# Mutating a nanobody against a DUF2294 protein

The target was a DUF2294 domain-containing protein from Actinomycetota, possibly just one domain of it.

Target sequence: MAIADGPLDGEALLSAITDAMIGLHERYYHRPPVTAKCQLMGDDLLACVLGSVYTDVEKTLIEIERAPIVQDNRNAFQRAMEGRFISAVETLSGRAVVLFISSHNIGPDLEVELFFFADPP

Starting nanobody (VHH): QVQLQESGGGLVQPGGSLRLSCAASGDTSNIAVVGWYRQAPGHQRELVAVKGRRSSPSYTESVKGRFTISRDNARKMVYLQMNSLKPEDTAVYYCNAVSLDLAILKPEKYQYWGQGTQVTVSS

Here is the predicted structure of the unmutated complex.
Amino acid sequence: MAIADGPLDGEALLSAITDAMIGLHERYYHRPPVTAKCQLMGDDLLACVLGSVYTDVEKTLIEIERAPIVQDNRNAFQRAMEGRFISAVETLSGRAVVLFISSHNIGPDLEVELFFFADPP
Amino acid sequence: QVQLQESGGGLVQPGGSLRLSCAASGDTSNIAVVGWYRQAPGHQRELVAVKGRRSSPSYTESVKGRFTISRDNARKMVYLQMNSLKPEDTAVYYCNAVSLDLAILKPEKYQYWGQGTQVTVSS
């Protein structure tokens, strides 16, 4: 009878996580990625690939061959944002994340966010 | 808080069409994902369709090509167009919204549900 507020699963979960990844970038980097795709691999790995994440300022720095500044800045921001990424995934999935890995690539412009869950559901 | 109200259900013959509407009100600014679920008597509630703000919609296999979810963020409406209806589509249909303020770590509530609208497909 009553509709329970359980954790999301399946395509609803993936859609919500994708929107959260985009929203966190928009809120805290002030630029959403142009593309985003998230997929659950097996029962214990959530992978999110975000494309075209760099701001206009970062693109300019890359164009003038100052890419190491961009890499350092992104590494620092990803460390600062780790808790927010993990919190969104844990909240929406109802599962504990035991390892988070984030990496950025300059060309092509891609970011990878990997979330490893503690136990199978 | 988000409030959802469905409408548009009813009785229809096989092969017919219905359009369900879901009006959202309250604190709607953080609605990230909207969806339609259905529950037939004796069955668990199942996802029918889901749509994020910027993602392509996803559908359960049994409704692909027949149902279309859409959202109108300006009017705070979610729609489900159901074509080529079959008796097995008979169920109560529920609108769902995921509203998550990303500035808040570990929020206590992020899913909201309508009260449901009955769809009956019968000769």
């Amino acid at each position: 009878m009553a509709i329970a507020d359980g954790p999301l699963d399946g395509e609803a979960l993936l859609s919500a996580i994708t929107d959260a990844m985009i929203g966190l970038h928009e809120r805290y980097y002030h630029r959403p990625p142009v593309t985003a795709k998230c997929q659950l691999m097996g029962d214990d790995l959530l992978a999110c690939v975000l494309g075209s994440v760099y701001t206009d300022v970062e693109k300019t720095l890359i164009e003038i061959e100052r890419a190491p500044i961009v890499q350092d800045n992104r590494n620092a921001f990803q460390r600062a944002m780790e808790g927010r990424f993990i919190s969104a995934v844990e909240t929406l999935s109802g599962r504990a994340v035991v390892l988070f890995i984030s990496s950025h690539n300059i060309g092509p412009d891609l970011e990878v966010e990997l979330f490893f869950f503690a136990d199978p559901p | 808080q988000v409030q959802l109200q469905e409408s548009g259900g009813g009785l229809v013959q096989p092969g017919g069409s219905l359009r369900l509407s879901c009006a959202a009100s309250g604190d709607t600014s953080n609605i990230a994902v909207v969806g339609w679920y259905r529950q037939a008597p004796g069955h668990q509630r199942e996802l029918v369709a889901v749509k994020g703000r910027r993602s392509s919609p996803s559908y359960t296999e049994s409704v692909k090509g027949r149902f279309t979810i859409s959202r109108d963020n300006a009017r705070k409406m979610v729609y489900l167009q159901m074509n080529s209806l079959k008796p097995e589509d008979t169920a109560v249909y529920y609108c769902n919204a995921v509203s998550l303020d990303l500035a808040i770590l570990k929020p206590e509530k992020y899913q909201y549900w309508g009260q449901g609208t009955q769809v009956t497909v019968s000769s």

The site comprised the target's N-terminal loop and helical surfaces spanning roughly Glu11 to Tyr28 and Arg84 to Leu92. All structures and binding outcomes here came from computation, not measurement.

Nanobody numbering is sequential along the chain. Every mutation was in the nanobody, and each mutant was compared with the current lead, initially the starting design.

## p.Ala103Asp

When p.Ala103Asp was introduced, the predicted complex was about as tight as before. In CDR3, Ala103 had only grazed the target's Arg27 and Tyr28. Aspartate formed a salt bridge and a hydrogen bond with them, respectively, perhaps only repaying the cost of shedding water. It was not kept.

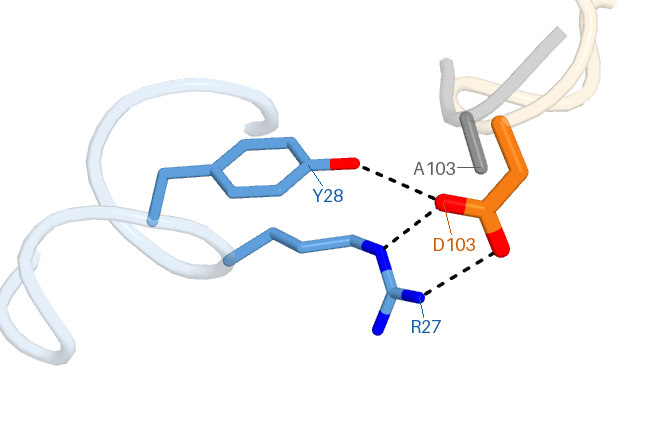
p.Ala103Asp beside target Arg27 and Tyr28, with the old side chain gray, the new one orange and target residues blue. Throughout, dashed lines are the polar contacts of just the one model drawn; some don't hold up in repeat predictions, and the text doesn't count them.

## p.Lys106Thr and p.Gln111Phe

This CDR3 pair gave a far poorer predicted binder than the current lead. Lys106 had made a backbone hydrogen bond to target Ser87, while Gln111 had bonded to the target's Gly6 backbone and touched Leu8. The mutant could not be placed reliably, and neither mutation could be singled out.

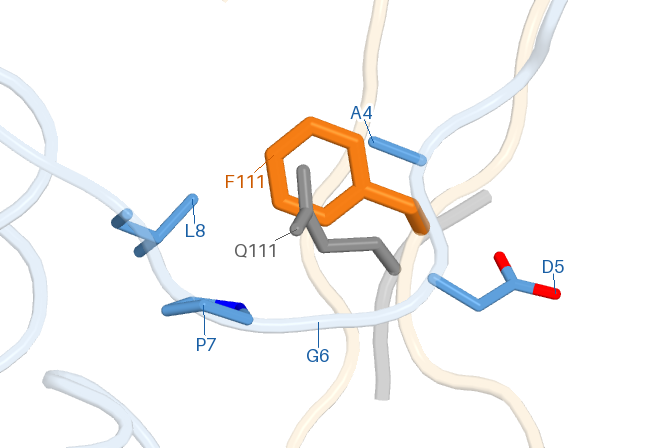
p.Gln111Phe beside target Ala4 through Leu8.

## p.Leu102Gly

With p.Leu102Gly, predicted affinity fell sharply. Leu102 in CDR3 had rested against the target's Ala20, Gly23 and Leu24, where small residues leave room on the helix for a hydrophobic side chain. Glycine presumably left that space empty and loosened the loop, and no dependable binding pose emerged.

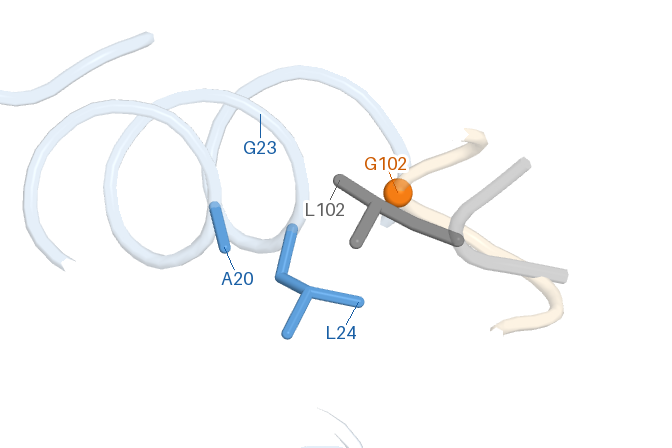
p.Leu102Gly beside target Ala20, Gly23 and Leu24.

## p.Gly52Ser and p.Leu102Arg

When these were introduced, the modelled complex was much weaker. In CDR2, Ser52 only brushed target Ser15, as glycine had. Arg102 hydrogen-bonded to the target's Gly23 backbone and reached Arg27, but abandoned Ala20 and Leu24. A charge probably suited this nonpolar patch poorly, although the serine may have contributed.

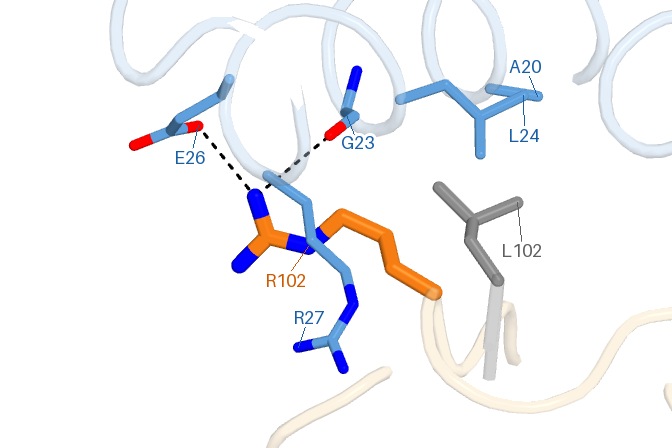
p.Leu102Arg beside target Ala20, Gly23, Leu24, Glu26 and Arg27.

## p.Leu102Ile and p.Leu105Met

These CDR3 mutations gave a poorer predicted binder. Ile102 retained leucine's target partners and added Arg27, while Met105 extended from target Arg84 to Gly83 and Ser87. Framework Trp113 lost its hydrogen bond to target Asp5. Broader contact did not help, and which mutation hurt was unclear.

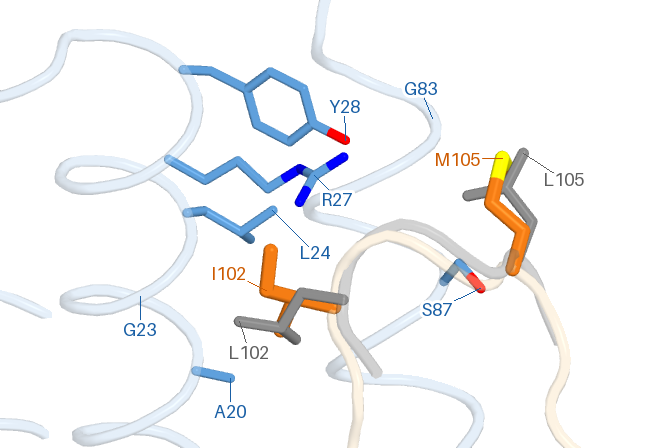
p.Leu102Ile and p.Leu105Met with target residues including Ala20, Leu24, Arg27, Gly83 and Ser87.

## p.Leu102Phe

With p.Leu102Phe alone, computed affinity dropped steeply. Phenylalanine still met the target's Ala20, Gly23 and Leu24, and added a backbone hydrogen bond to Arg84. Those contacts did not explain the drop. Since glycine also fared badly, the patch seemed to require leucine's size and shape as well as hydrophobicity.

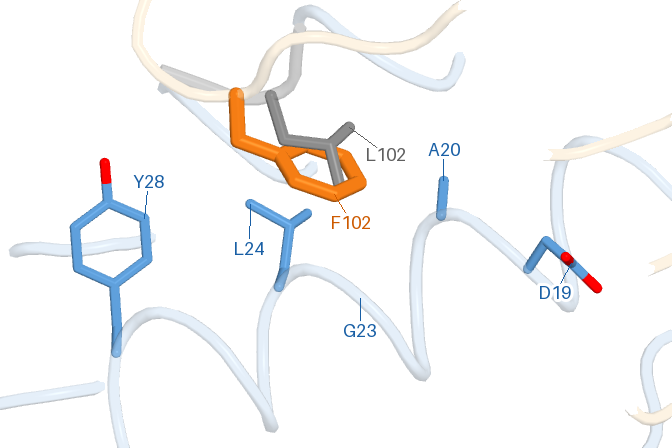
p.Leu102Phe beside target Asp19, Ala20, Gly23, Leu24 and Tyr28.

## p.Ala32Asn

When p.Ala32Asn was introduced, the predicted complex was tighter, and this mutant became the current lead. In CDR1, asparagine made less contact with target Asp19 than alanine had. However, framework Leu47 now met target Glu11 and Ala12, and CDR2's Val50 reached Ser15, suggesting an indirect benefit through how the nanobody sat.

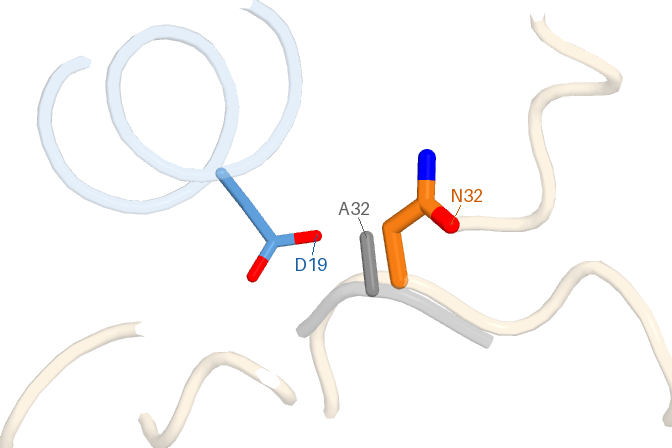
p.Ala32Asn beside target Asp19.

## p.Ser55His and p.Leu102Gln

This pair gave a much poorer predicted binder. Ser55 in CDR2 had skimmed the target's Ser15, Thr18 and Asp19, but the pose shifted and histidine landed on Ile86. Gln102 found no stable partner, and CDR3 lost contacts with target Leu8, Arg84 and Leu92. Losing leucine was a plausible cause, though histidine could not be cleared.

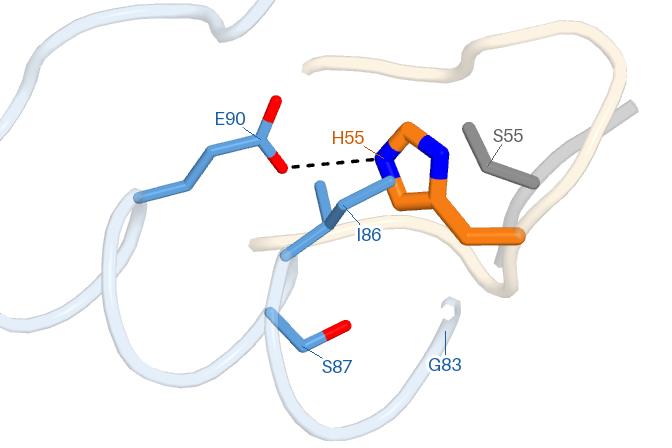
p.Ser55His near target Gly83, Ile86, Ser87 and Glu90, with the old binder overlaid on the new pose.

## p.Arg53Leu and p.Ala103Gly

With these mutations, predicted affinity fell. Leu53 in CDR2 preserved the backbone hydrogen bond to target Asp19, and Gly103 remained marginal to target Arg27 and Tyr28. The binder's Asp101 gained a salt bridge to Arg27, but Leu105 lost its hold on target Ala88 and Thr91. A more flexible CDR3 was one possible explanation.

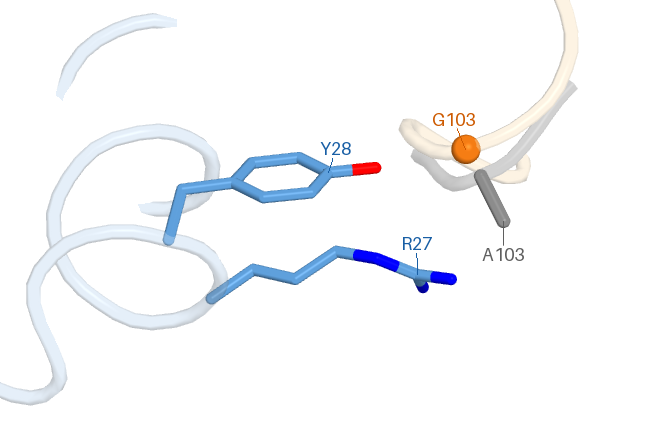
p.Ala103Gly beside target Arg27 and Tyr28.

## p.Val33Thr

When p.Val33Thr was introduced, the modelled complex tightened, making this the current lead. Valine in CDR1 had touched target Ala16, and the similarly shaped threonine covered Ser15 too. Neighbouring Asn32 now hydrogen-bonded to the target's Ala16 backbone and Asp19, so the more polar threonine may have helped CDR1 settle against the helix.

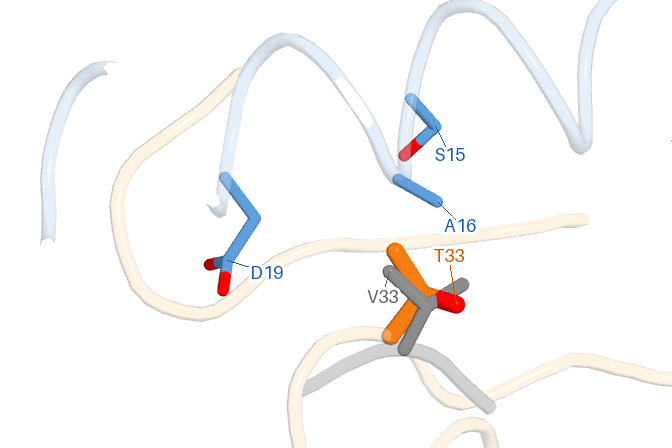
p.Val33Thr beside target Ser15, Ala16 and Asp19.

## p.Pro107Ile

This CDR3 mutant was predicted to be on par with the current lead and was not kept. Proline had leaned on target Thr91, whereas isoleucine met Arg84, Ser87 and Ala88. The binder's Leu102 lost target Ala20 and Val50 lost Ala12, so gains and losses apparently cancelled.

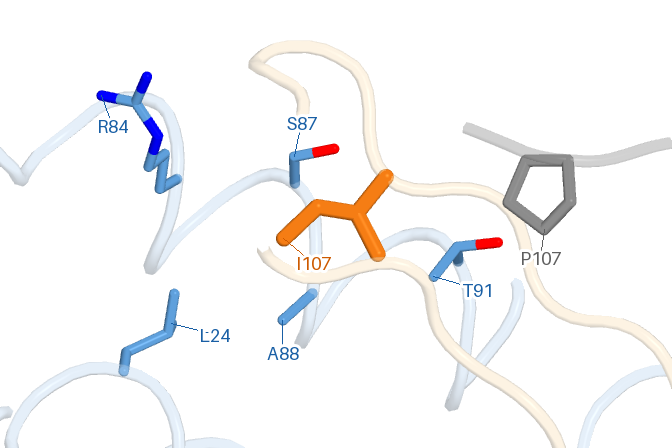
p.Pro107Ile near target Leu24, Arg84, Ser87, Ala88 and Thr91, with the old binder overlaid on the new pose.

## p.Ser58Thr

With p.Ser58Thr, computed affinity declined. Ser58 in CDR2 had hydrogen-bonded to target Glu11. Threonine stayed in contact but lost the bond, perhaps because its extra methyl group turned the hydroxyl away from the carboxylate.

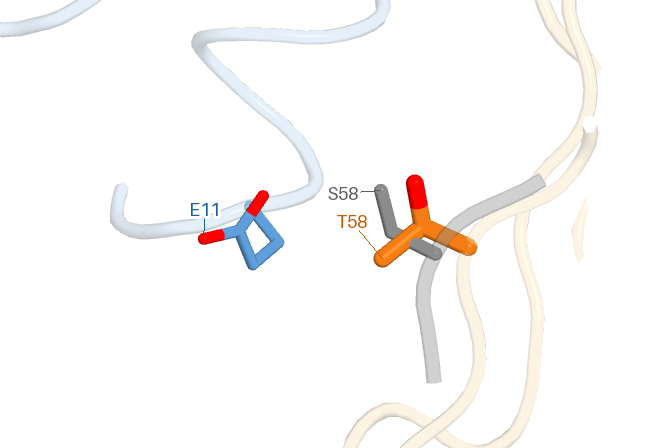
p.Ser58Thr beside target Glu11.

## p.Asn32Ser and p.Gln111Asn

When both were introduced, the predicted complex was weaker. Ser32 lost the hydrogen bonds to target Ala16 and Asp19, although Thr33 gained bonds to Ser15 and Ala16. Asn111 still bonded to target Gly6 but no longer touched Leu8. Either shortened side chain could have been responsible.

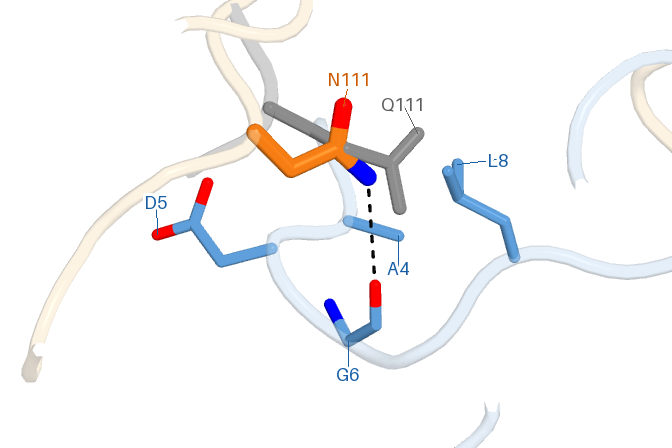
p.Gln111Asn beside target Ala4, Asp5, Gly6 and Leu8.

## p.Tyr110Phe

This CDR3 mutant was expected to bind about as well as the current lead and was not kept. Phenylalanine retained contact with the target's Leu8, Thr91 and Leu92 but lost tyrosine's hydrogen bonds to the Thr91 and Leu92 backbone. The hydroxyl seemed dispensable, possibly offset by a salt bridge between binder Lys109 and target Asp5.

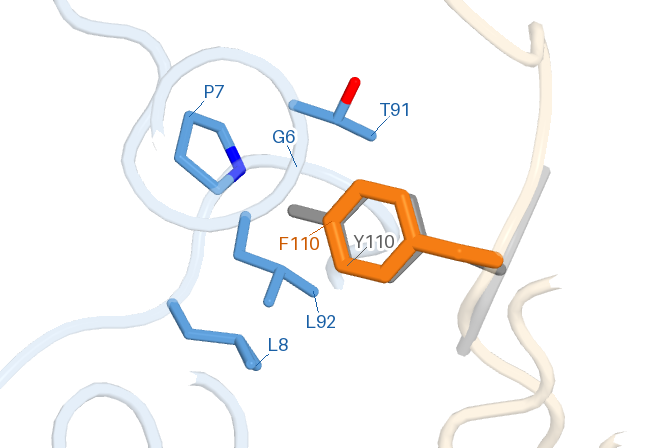
p.Tyr110Phe beside target Gly6, Pro7, Leu8, Thr91 and Leu92.

## p.Arg53Ser and p.Ser55Val

With this CDR2 pair, predicted affinity rose, and the mutant became the current lead. Ser53 kept the backbone hydrogen bond to target Asp19, while Arg54 took over the salt bridge. Val55 nestled against target Thr18 and Asp19, where serine had made little contact. Better packing and the transferred charge pairing may both have helped, but neither mutation was tested alone.

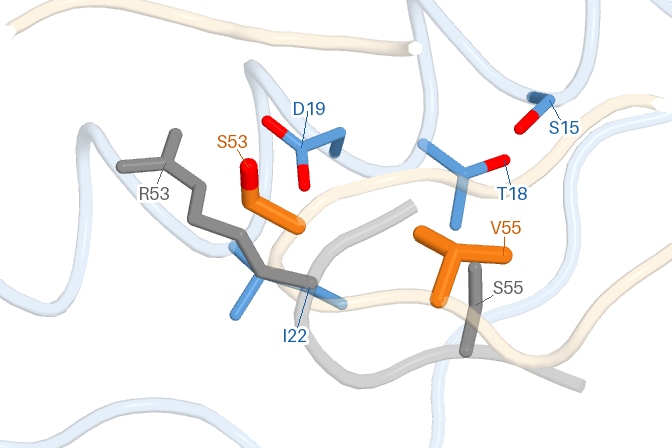
p.Ser55Val and p.Arg53Ser beside target Ser15, Thr18, Asp19 and Ile22.

## p.Arg54Thr

When p.Arg54Thr was introduced, the modelled complex weakened. Arginine had lain along the target's Ile22 and Gly23 and formed salt bridges with Asp19 and Glu26. Threonine retained only hydrogen bonds to Asp19, and the binder's Asn32 lost that residue. This acidic stretch probably favored a long, positive side chain.

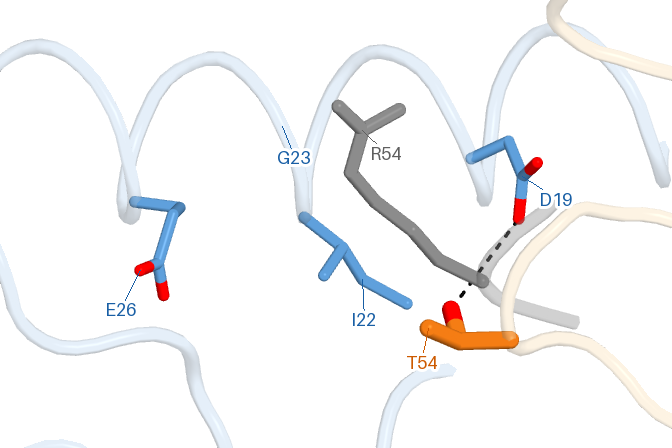
p.Arg54Thr beside target Asp19, Ile22, Gly23 and Glu26.

## p.Ser53Lys and p.Tyr110Leu

This pair was predicted to be on par with the current lead and was not kept. Lys53 made the same backbone hydrogen bond to target Asp19 without adding a salt bridge. Leu110 touched only target Leu92, giving up Leu8 and Thr91. The contacts did not explain why that loss was tolerated.

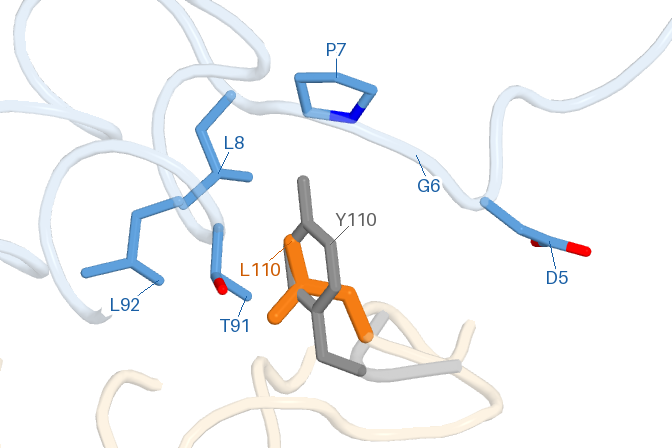
p.Tyr110Leu beside target Asp5 through Leu8, Thr91 and Leu92.

## The overall best design

The best design carried p.Ala32Asn, p.Val33Thr, p.Arg53Ser and p.Ser55Val. It was predicted to bind far better than the starting nanobody, with a confidently modelled interface.

Final sequence: QVQLQESGGGLVQPGGSLRLSCAASGDTSNINTVGWYRQAPGHQRELVAVKGSRVSPSYTESVKGRFTISRDNARKMVYLQMNSLKPEDTAVYYCNAVSLDLAILKPEKYQYWGQGTQVTVSS

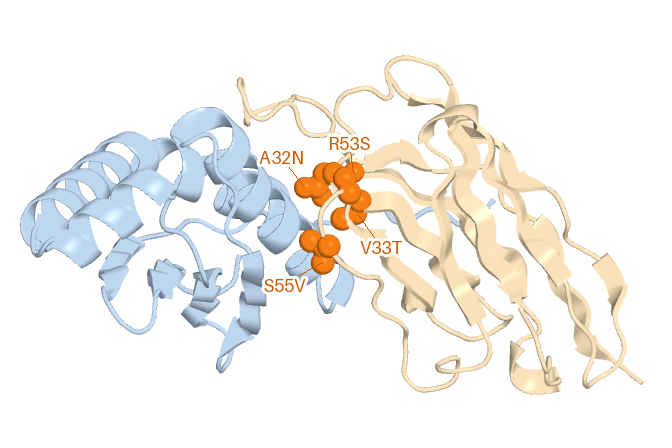
The whole final complex, with the target pale blue, the binder pale orange and side chains differing from the start as orange spheres.

## What this target wants from a binder

The predictions favored leucine at binder position 102, against the target's Ala20, Gly23 and Leu24. Around target Ser15 to Glu26, they favored polar Asn32 and Thr33, a positive Arg54 spanning Asp19 and Glu26, and Val55 paired with Ser53, which bonded through its backbone. Near target Glu11, serine was preferred to threonine at binder position 58.

The binder's Val98, Leu100, Leu105 and Tyr110 supplied largely nonpolar contact with target Leu8 and the Arg84 to Leu92 helix, while Gln111 and Trp113 hydrogen-bonded to the N-terminal loop. Binder positions 103, 107 and 110 tolerated some substitutions without predicted gain.

The predictions argued against replacing Leu102, removing Arg54's charge and reach, or shortening Asn32 and Gln111 together, and strongly against combining p.Lys106Thr with p.Gln111Phe. They favored a close fit along the Asp19 helix over simply adding contacts.